# Editing a minibinder against holo-[acyl-carrier-protein] synthase

The target is holo-[acyl-carrier-protein] synthase from Gammaproteobacteria.

Target sequence: MIIGVGTDIVRVARIKKIVEKSETKFIDRILTPKERDKISGLDKTKALSKIYASKEALSKALGTGISGGVSFLDFEIFNDQFGAPKVILSGVAKRIFDEKAAKYVHLSISDEKDYAVAFAVIGR

Starting binder sequence: NEEDEAIRAMAMAVVDTDLSEEEKVARILQILRGPMKRALKKGDIKRVRELAELFVDFMEENFGEDSQ

Here is the predicted structure of the unmutated complex.
């Protein structure tokens, strides 16, 4: 049984403006330390767009959005050896995931020049 | 439209398998990758939103609590 499905569509230009205005604050709020290390050699705006969309989609799939103690830092996104996105949950998000008896998370990310899109499914 | 019908048909074929729910979900996500990438390349935000809605609706209809 699926507990939740979430999607999010992010305009890259919006992320670019936020980064230009408040890069350090944005990164500190959105990315775990491991994720910060991972993007250090990349186009930060595109990487942040994908991760932002992913964490919004994940929080929606959880049923909370980024609210009620659930933060962006409760989700850590990495890629496996085949490049597929994977997620580690922690903190309040992990507690809610466990309370709902969830067993799996699937994340799919697509992006181009102007937009990033994420799909998230949480199920039991 | 014809693309939506094709996506739904491929996704329903996955639903009708003996795969676990988790594997069915993963395969349905793969079905959407091509259509979504094409819409994104065109900058067709309306189509991007339509595909996202199609996915959410399909998943809730076939795997949601009331899908029985």

All structures and binding effects described here are computed predictions, not measurements.

## Round 1: R49A and E65D

Binder R49 rests against target I9, and binder E65, in the tail, against target M1. Do R49A and E65D together weaken the interaction?

Yes, they are predicted to weaken it greatly. A49 only grazes target I9, and D65 leaves M1 to brush I2. Both shorter side chains probably lose useful reach, though their effects cannot be separated.

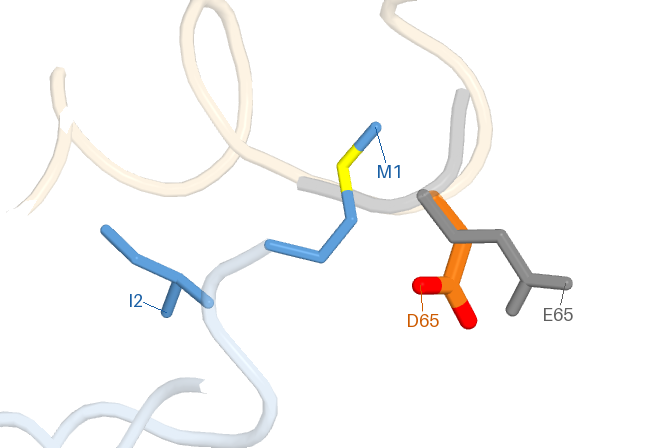
E65D near target M1 and I2, with the old side chain gray, the new one orange and target residues blue. In every panel, a dashed line is a polar contact in that particular model; some don't hold up in repeat predictions, and the text doesn't count them.

## Round 2: A52M

A52, on binder helix 3, touches target T7 and F119. Say we engineer in A52M: gain, loss, or no real change in binding?

A predicted gain, and A52M enters the parent sequence. Methionine keeps both contacts and extends to target D8, I9 and V117. The longer side chain likely fills space over the target's strands that alanine leaves open.

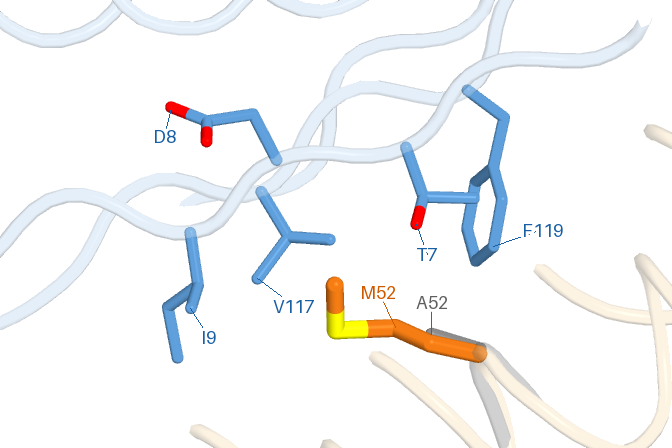
A52M with target T7, D8, I9, V117 and F119.

## Round 3: L40R

L40, on binder helix 2, lies against target S110, D111, E112 and V117. Is the interaction likely to be reinforced by L40R?

No, it is predicted to be severely undermined. Arginine hydrogen-bonds to target S110 and still touches E112, but gives up D111 and V117. Despite the nearby acids, leucine's compact nonpolar fit seems worth more than a positive charge.

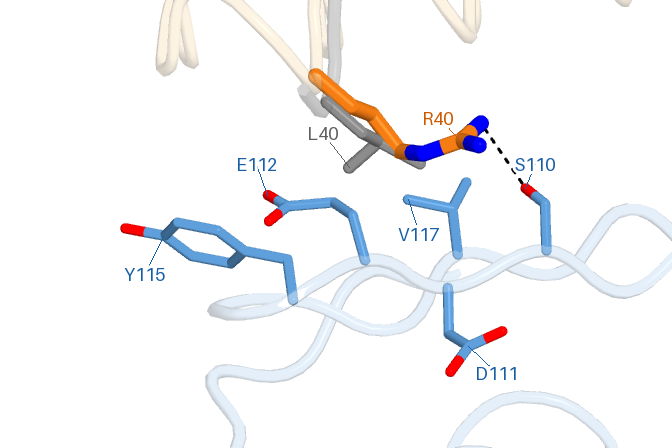
L40R with target S110, D111, E112, Y115 and V117.

## Round 4: E65L

Binder E65 leans on target M1. Rank E65L against the parent sequence: which binds more strongly?

Neither; they look equivalent in the prediction, so the parent sequence stays. L65 moves to target I2, while binder D66 takes over the M1 contact, forms a backbone hydrogen bond with I2 in place of binder F63, and makes a salt bridge with target R124. The tail apparently compensates by rearranging.

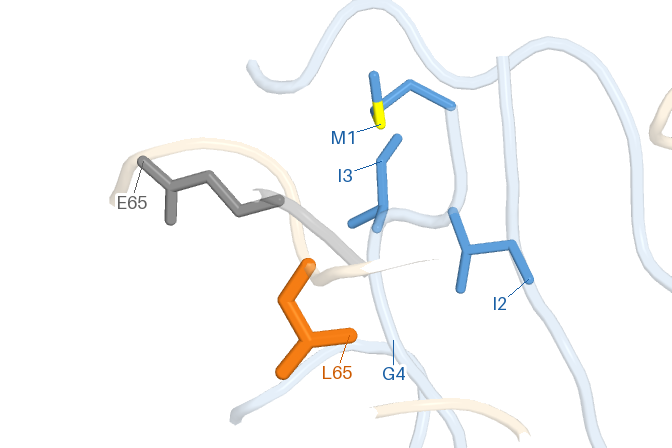
E65L with target M1, I2, I3 and G4.

## Round 5: E21K and L40R

E21, on binder helix 2, hydrogen-bonds to target Y104 and the backbone of M1. Binder L40 covers target S110 through E112, plus V117. Will the target be bound less tightly after E21K and L40R?

Yes, far less tightly, by prediction. The binder cannot be placed reliably, so there are no new contacts to interpret. L40R is damaging alone and may account for the loss, leaving the effect of E21K unknown.

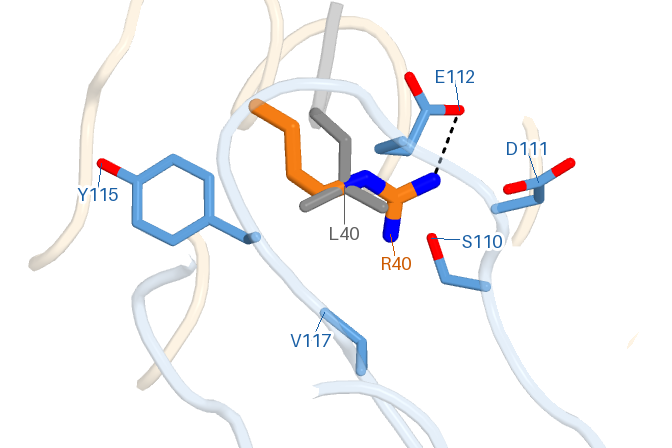
L40R beside target S110, D111, E112, Y115 and V117.

## Round 6: M52Q and V56T

Binder M52 spans target T7, D8, I9, V117 and F119; V56, one helical turn along, skims target V5 and T7. Do M52Q and V56T weaken the interaction?

No, the modelled interaction is essentially unaffected, and neither edit is kept. Q52 touches only target T7 and F119 but hydrogen-bonds to T7, while T56 settles against V5. These gains may offset the narrower coverage.

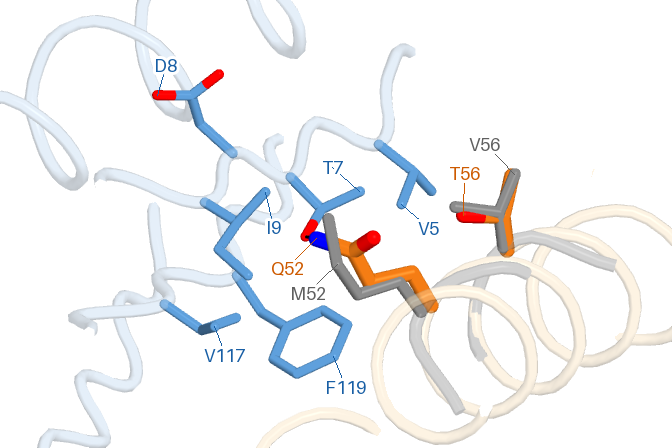
M52Q and V56T with target V5, T7, D8, I9, V117 and F119.

## Round 7: E21W and M52D

Binder E21 hydrogen-bonds to target M1 and Y104, and binder M52 stretches across the strands carrying target T7 and F119. Say we introduce E21W and M52D: gain, loss, or no real change?

A large predicted loss. W21 trades its hydrogen bonds for contact with target M1, I2, Y104, G123 and R124. D52 hydrogen-bonds to target T7 and touches I9, but no longer reaches D8, V117 or F119. A charge on this largely nonpolar patch is plausibly costly, although the bulky tryptophan could also be responsible.

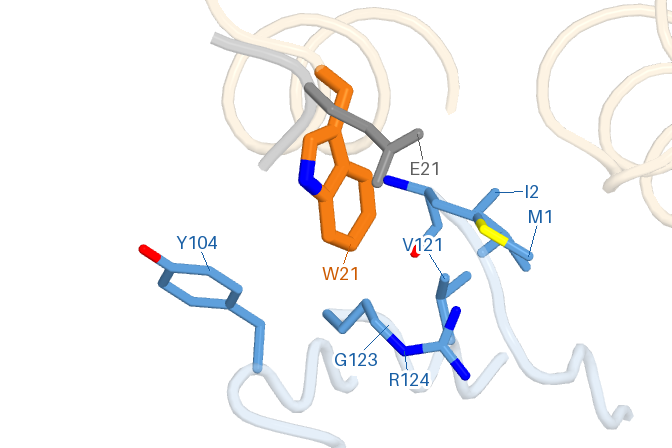
E21W with target M1, I2, Y104, V121, G123 and R124.

## Round 8: K37N and V48F

K37, on binder helix 2, makes a salt bridge with target E112 and a hydrogen bond to the D111 backbone. V48, on helix 3, meets target I9. Are K37N and V48F likely to reinforce the interaction?

No, they are expected to undermine it badly, and no trustworthy bound arrangement emerges. Asparagine cannot form the salt bridge and phenylalanine may crowd the interface, but there are no contacts to confirm either explanation.

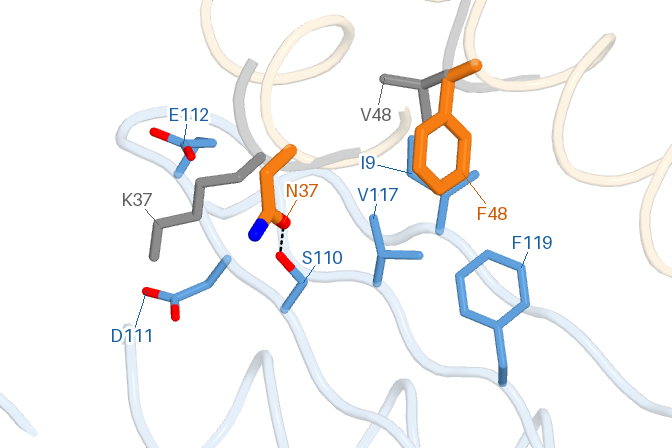
V48F and K37N with target I9, S110, D111, E112, V117 and F119.

## Round 9: M59F

M59, on binder helix 3, touches target V5 in the parent sequence. Which binds more strongly, that sequence or M59F?

Neither; their computed binding is about equal, and methionine stays. F59 contacts target I2 instead, while binder L29 and I45 lose some packing. This position seems to accept either large nonpolar side chain.

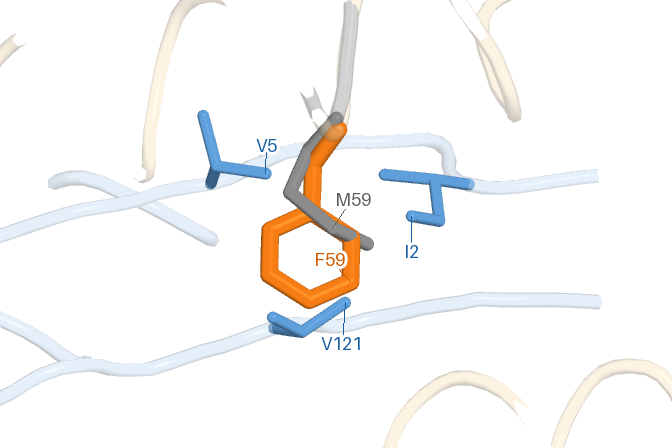
M59F with target I2, V5 and V121.

## Round 10: V25I and L29E

On binder helix 2, V25 touches target H106 and V121, and L29 touches H106, S108 and F119. Will the target be bound less tightly after V25I and L29E?

No, about equally tightly in the prediction, and the parent sequence stands. I25 adds target I2 and Y104, while E29 hydrogen-bonds to S108 but leaves H106 and F119. Binder E22 also loses its hold on H106. The gains and losses may cancel.

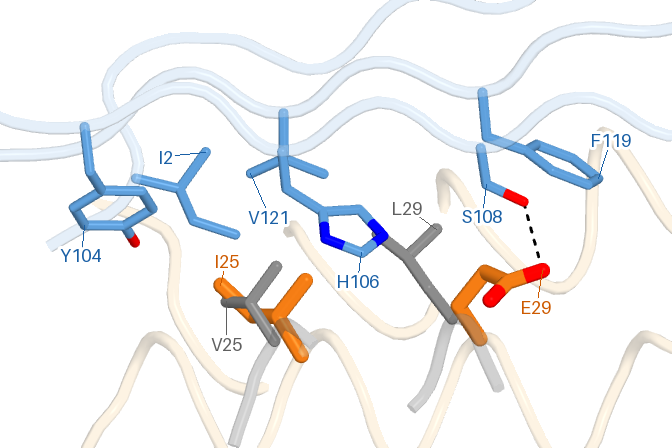
V25I and L29E with target I2, Y104, H106, S108, F119 and V121.

## Round 11: E21V and A26I

Binder E21 hydrogen-bonds to target M1 and Y104, and A26, on the same helix, sits against target H106. Do E21V and A26I weaken the interaction?

No, the predicted interaction tightens, and both edits join A52M in the parent sequence. V21 touches target M1 without the hydrogen bonds, and I26 lies against H106. Binder E22 now bonds to H106 through its side chain instead of its backbone. Better nonpolar packing is a plausible reason, but neither edit can be credited alone.

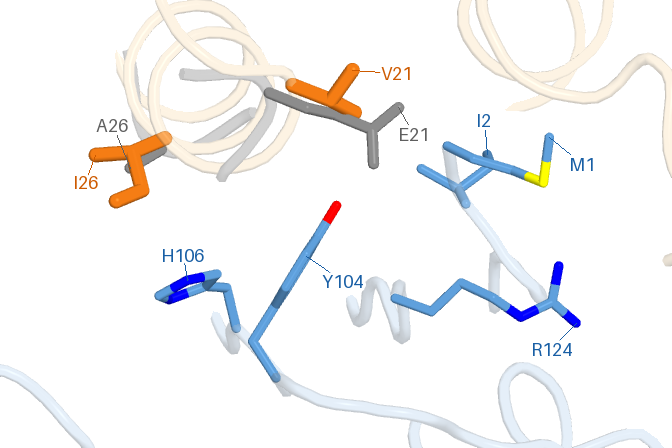
E21V and A26I with target M1, I2, Y104, H106 and R124.

## Round 12: E22S and M36Y

On binder helix 2, E22 touches target Y104 and hydrogen-bonds to H106, while M36 covers V117 and F119. Say we build in E22S and M36Y: gain, loss, or no real change?

A predicted loss. S22 still bonds to target H106 but no longer nestles against it. Y36 adds a hydrogen bond to target S108 and contact with S110, yet binder K37 and L40 both lose hold of target D111. The ring may displace these neighbours, though the smaller serine could contribute too.

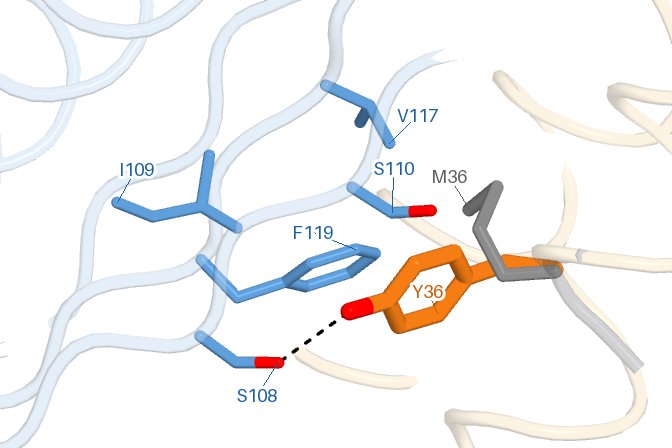
M36Y with target S108, I109, S110, V117 and F119.

## Round 13: I45V and V56T

On binder helix 3, I45 meets target I9 and Y115, and V56 meets V5. Is the interaction likely to be reinforced by I45V and V56T?

No, it is predicted to be left as is, and neither edit is kept. V45 retains target Y115 but loses I9, and T56 stays on V5. Threonine's resemblance to valine in shape probably helps preserve the fit.

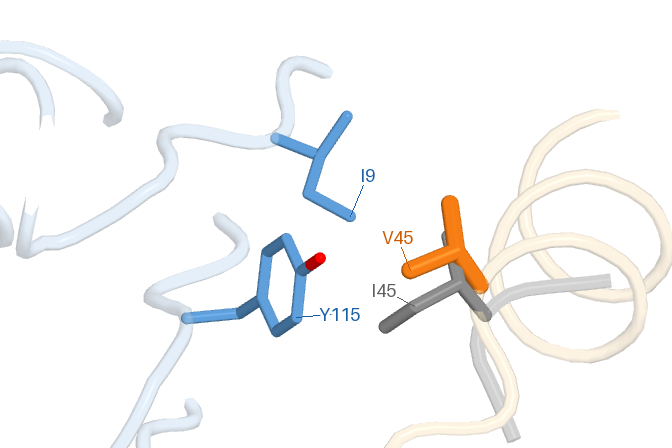
I45V with target I9 and Y115.

## Round 14: K41H and F63Y

K41, on binder helix 2, lies along target E112; F63, on helix 3, rests on target I2. Rank K41H with F63Y against the parent sequence: which binds more strongly?

The parent sequence does, by prediction. Both new residues keep the old partners, so the contacts do not readily explain the drop. Less positive charge near target E112, or a hydroxyl beside nonpolar I2, might matter.

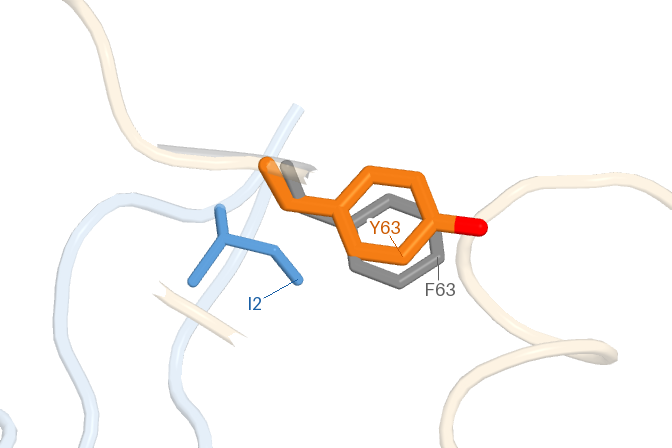
F63Y with target I2.

## Round 15: I45V

Binder I45 contacts target I9 and Y115. Will the target be bound less tightly after I45V alone?

No, it is expected to be bound about equally tightly, and isoleucine stays. Valine again keeps target Y115 and loses I9, suggesting that this position's reach to I9 is dispensable.

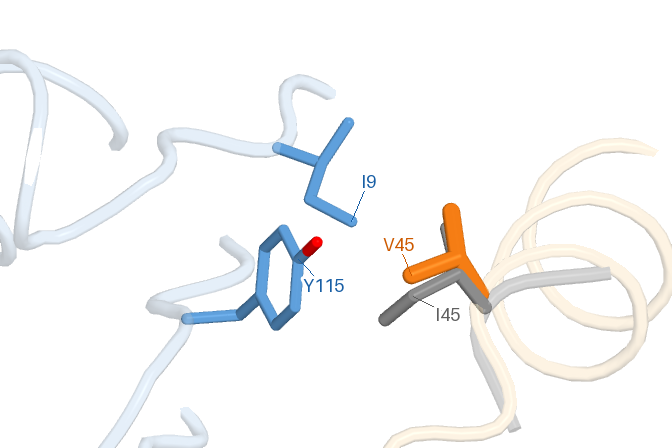
I45V beside target I9 and Y115.

## Round 16: E22D and M52A

Binder E22 engages target Y104 and H106, while binder M52 covers target T7, D8, I9, V117 and F119. Do E22D and M52A weaken the interaction?

Yes, they weaken the modelled interaction. D22 keeps target Y104 and the hydrogen bond to H106, but loses its packing there. A52 reaches only target T7 and F119. Undoing the gain of round 2 probably explains at least part of the loss, though E22D is not tested alone.

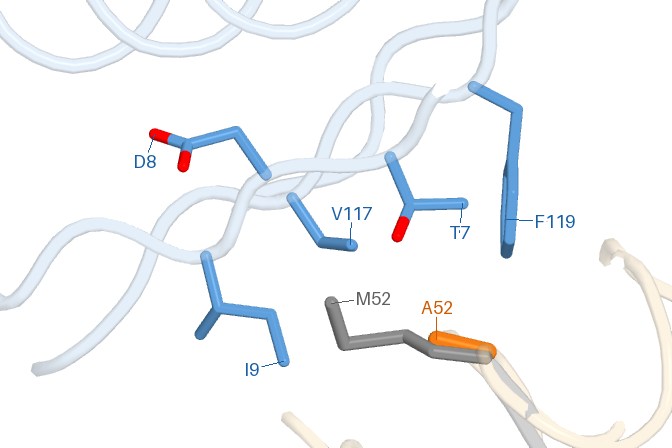
M52A with target T7, D8, I9, V117 and F119.

## Round 17: Q68K

Q68, at the binder's C-terminus, makes no lasting contact with the target. Say we engineer in Q68K: gain, loss, or no real change?

No real change is predicted, and the edit is not kept. K68 touches target M1, but a contact from a presumably mobile chain end likely adds little.

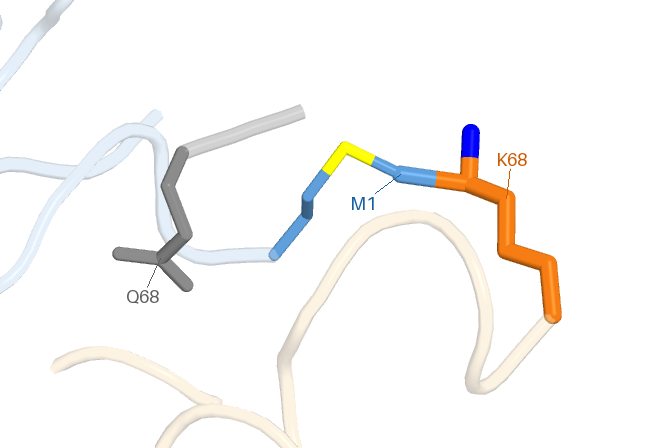
Q68K near target M1, with the old binder laid onto the new pose.

## What this target wants from a binder

The best design carries E21V, A26I and A52M. Its interface is modelled with confidence, and it is predicted to bind better than the starting binder.

Final binder sequence: NEEDEAIRAMAMAVVDTDLSVEEKVIRILQILRGPMKRALKKGDIKRVRELMELFVDFMEENFGEDSQ

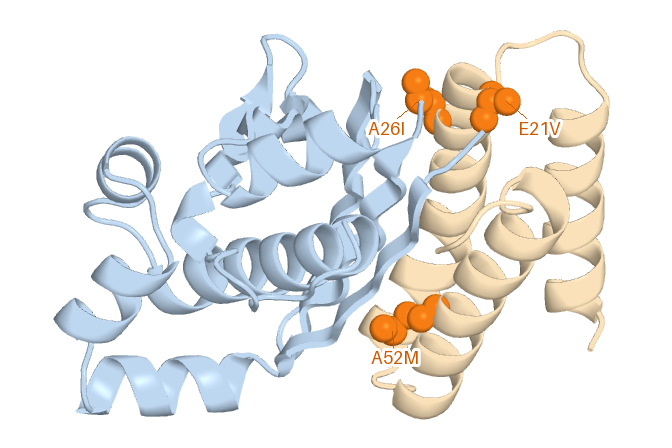
The final complex, with the target pale blue, the binder pale orange and side chains that differ from the start as orange spheres.

The predictions favor two helices laying mostly nonpolar side chains across the target's strands. Binder L29, M36, M52 and F55 gather around target F119, with L40 beside V117. Position 52 appears to want length without charge: methionine improves on alanine, and glutamine holds level alongside V56T.

Toward one end, the predictions favor binder V21 and I26 as a pair, against target M1 and H106. Binder E22 hydrogen-bonds to H106, while the large nonpolar M59 and F63 cover target I2. At the other end, binder K37 and K41 supply positive charge beside target E112. Conservative edits at binder positions 45, 56 and 59 make little predicted difference, as do E65L and Q68K in the tail.

The clearest thing to avoid is arginine at position 40. The predictions also disfavor R49A with E65D, E21W with M52D, and K37N with V48F, and less severely E22S with M36Y, K41H with F63Y, and E22D with M52A, although these pairs do not reveal each edit's share. Overall, they favor filling nonpolar space while preserving the lysines at the edge, and an added hydrogen bond does not by itself signal a better design.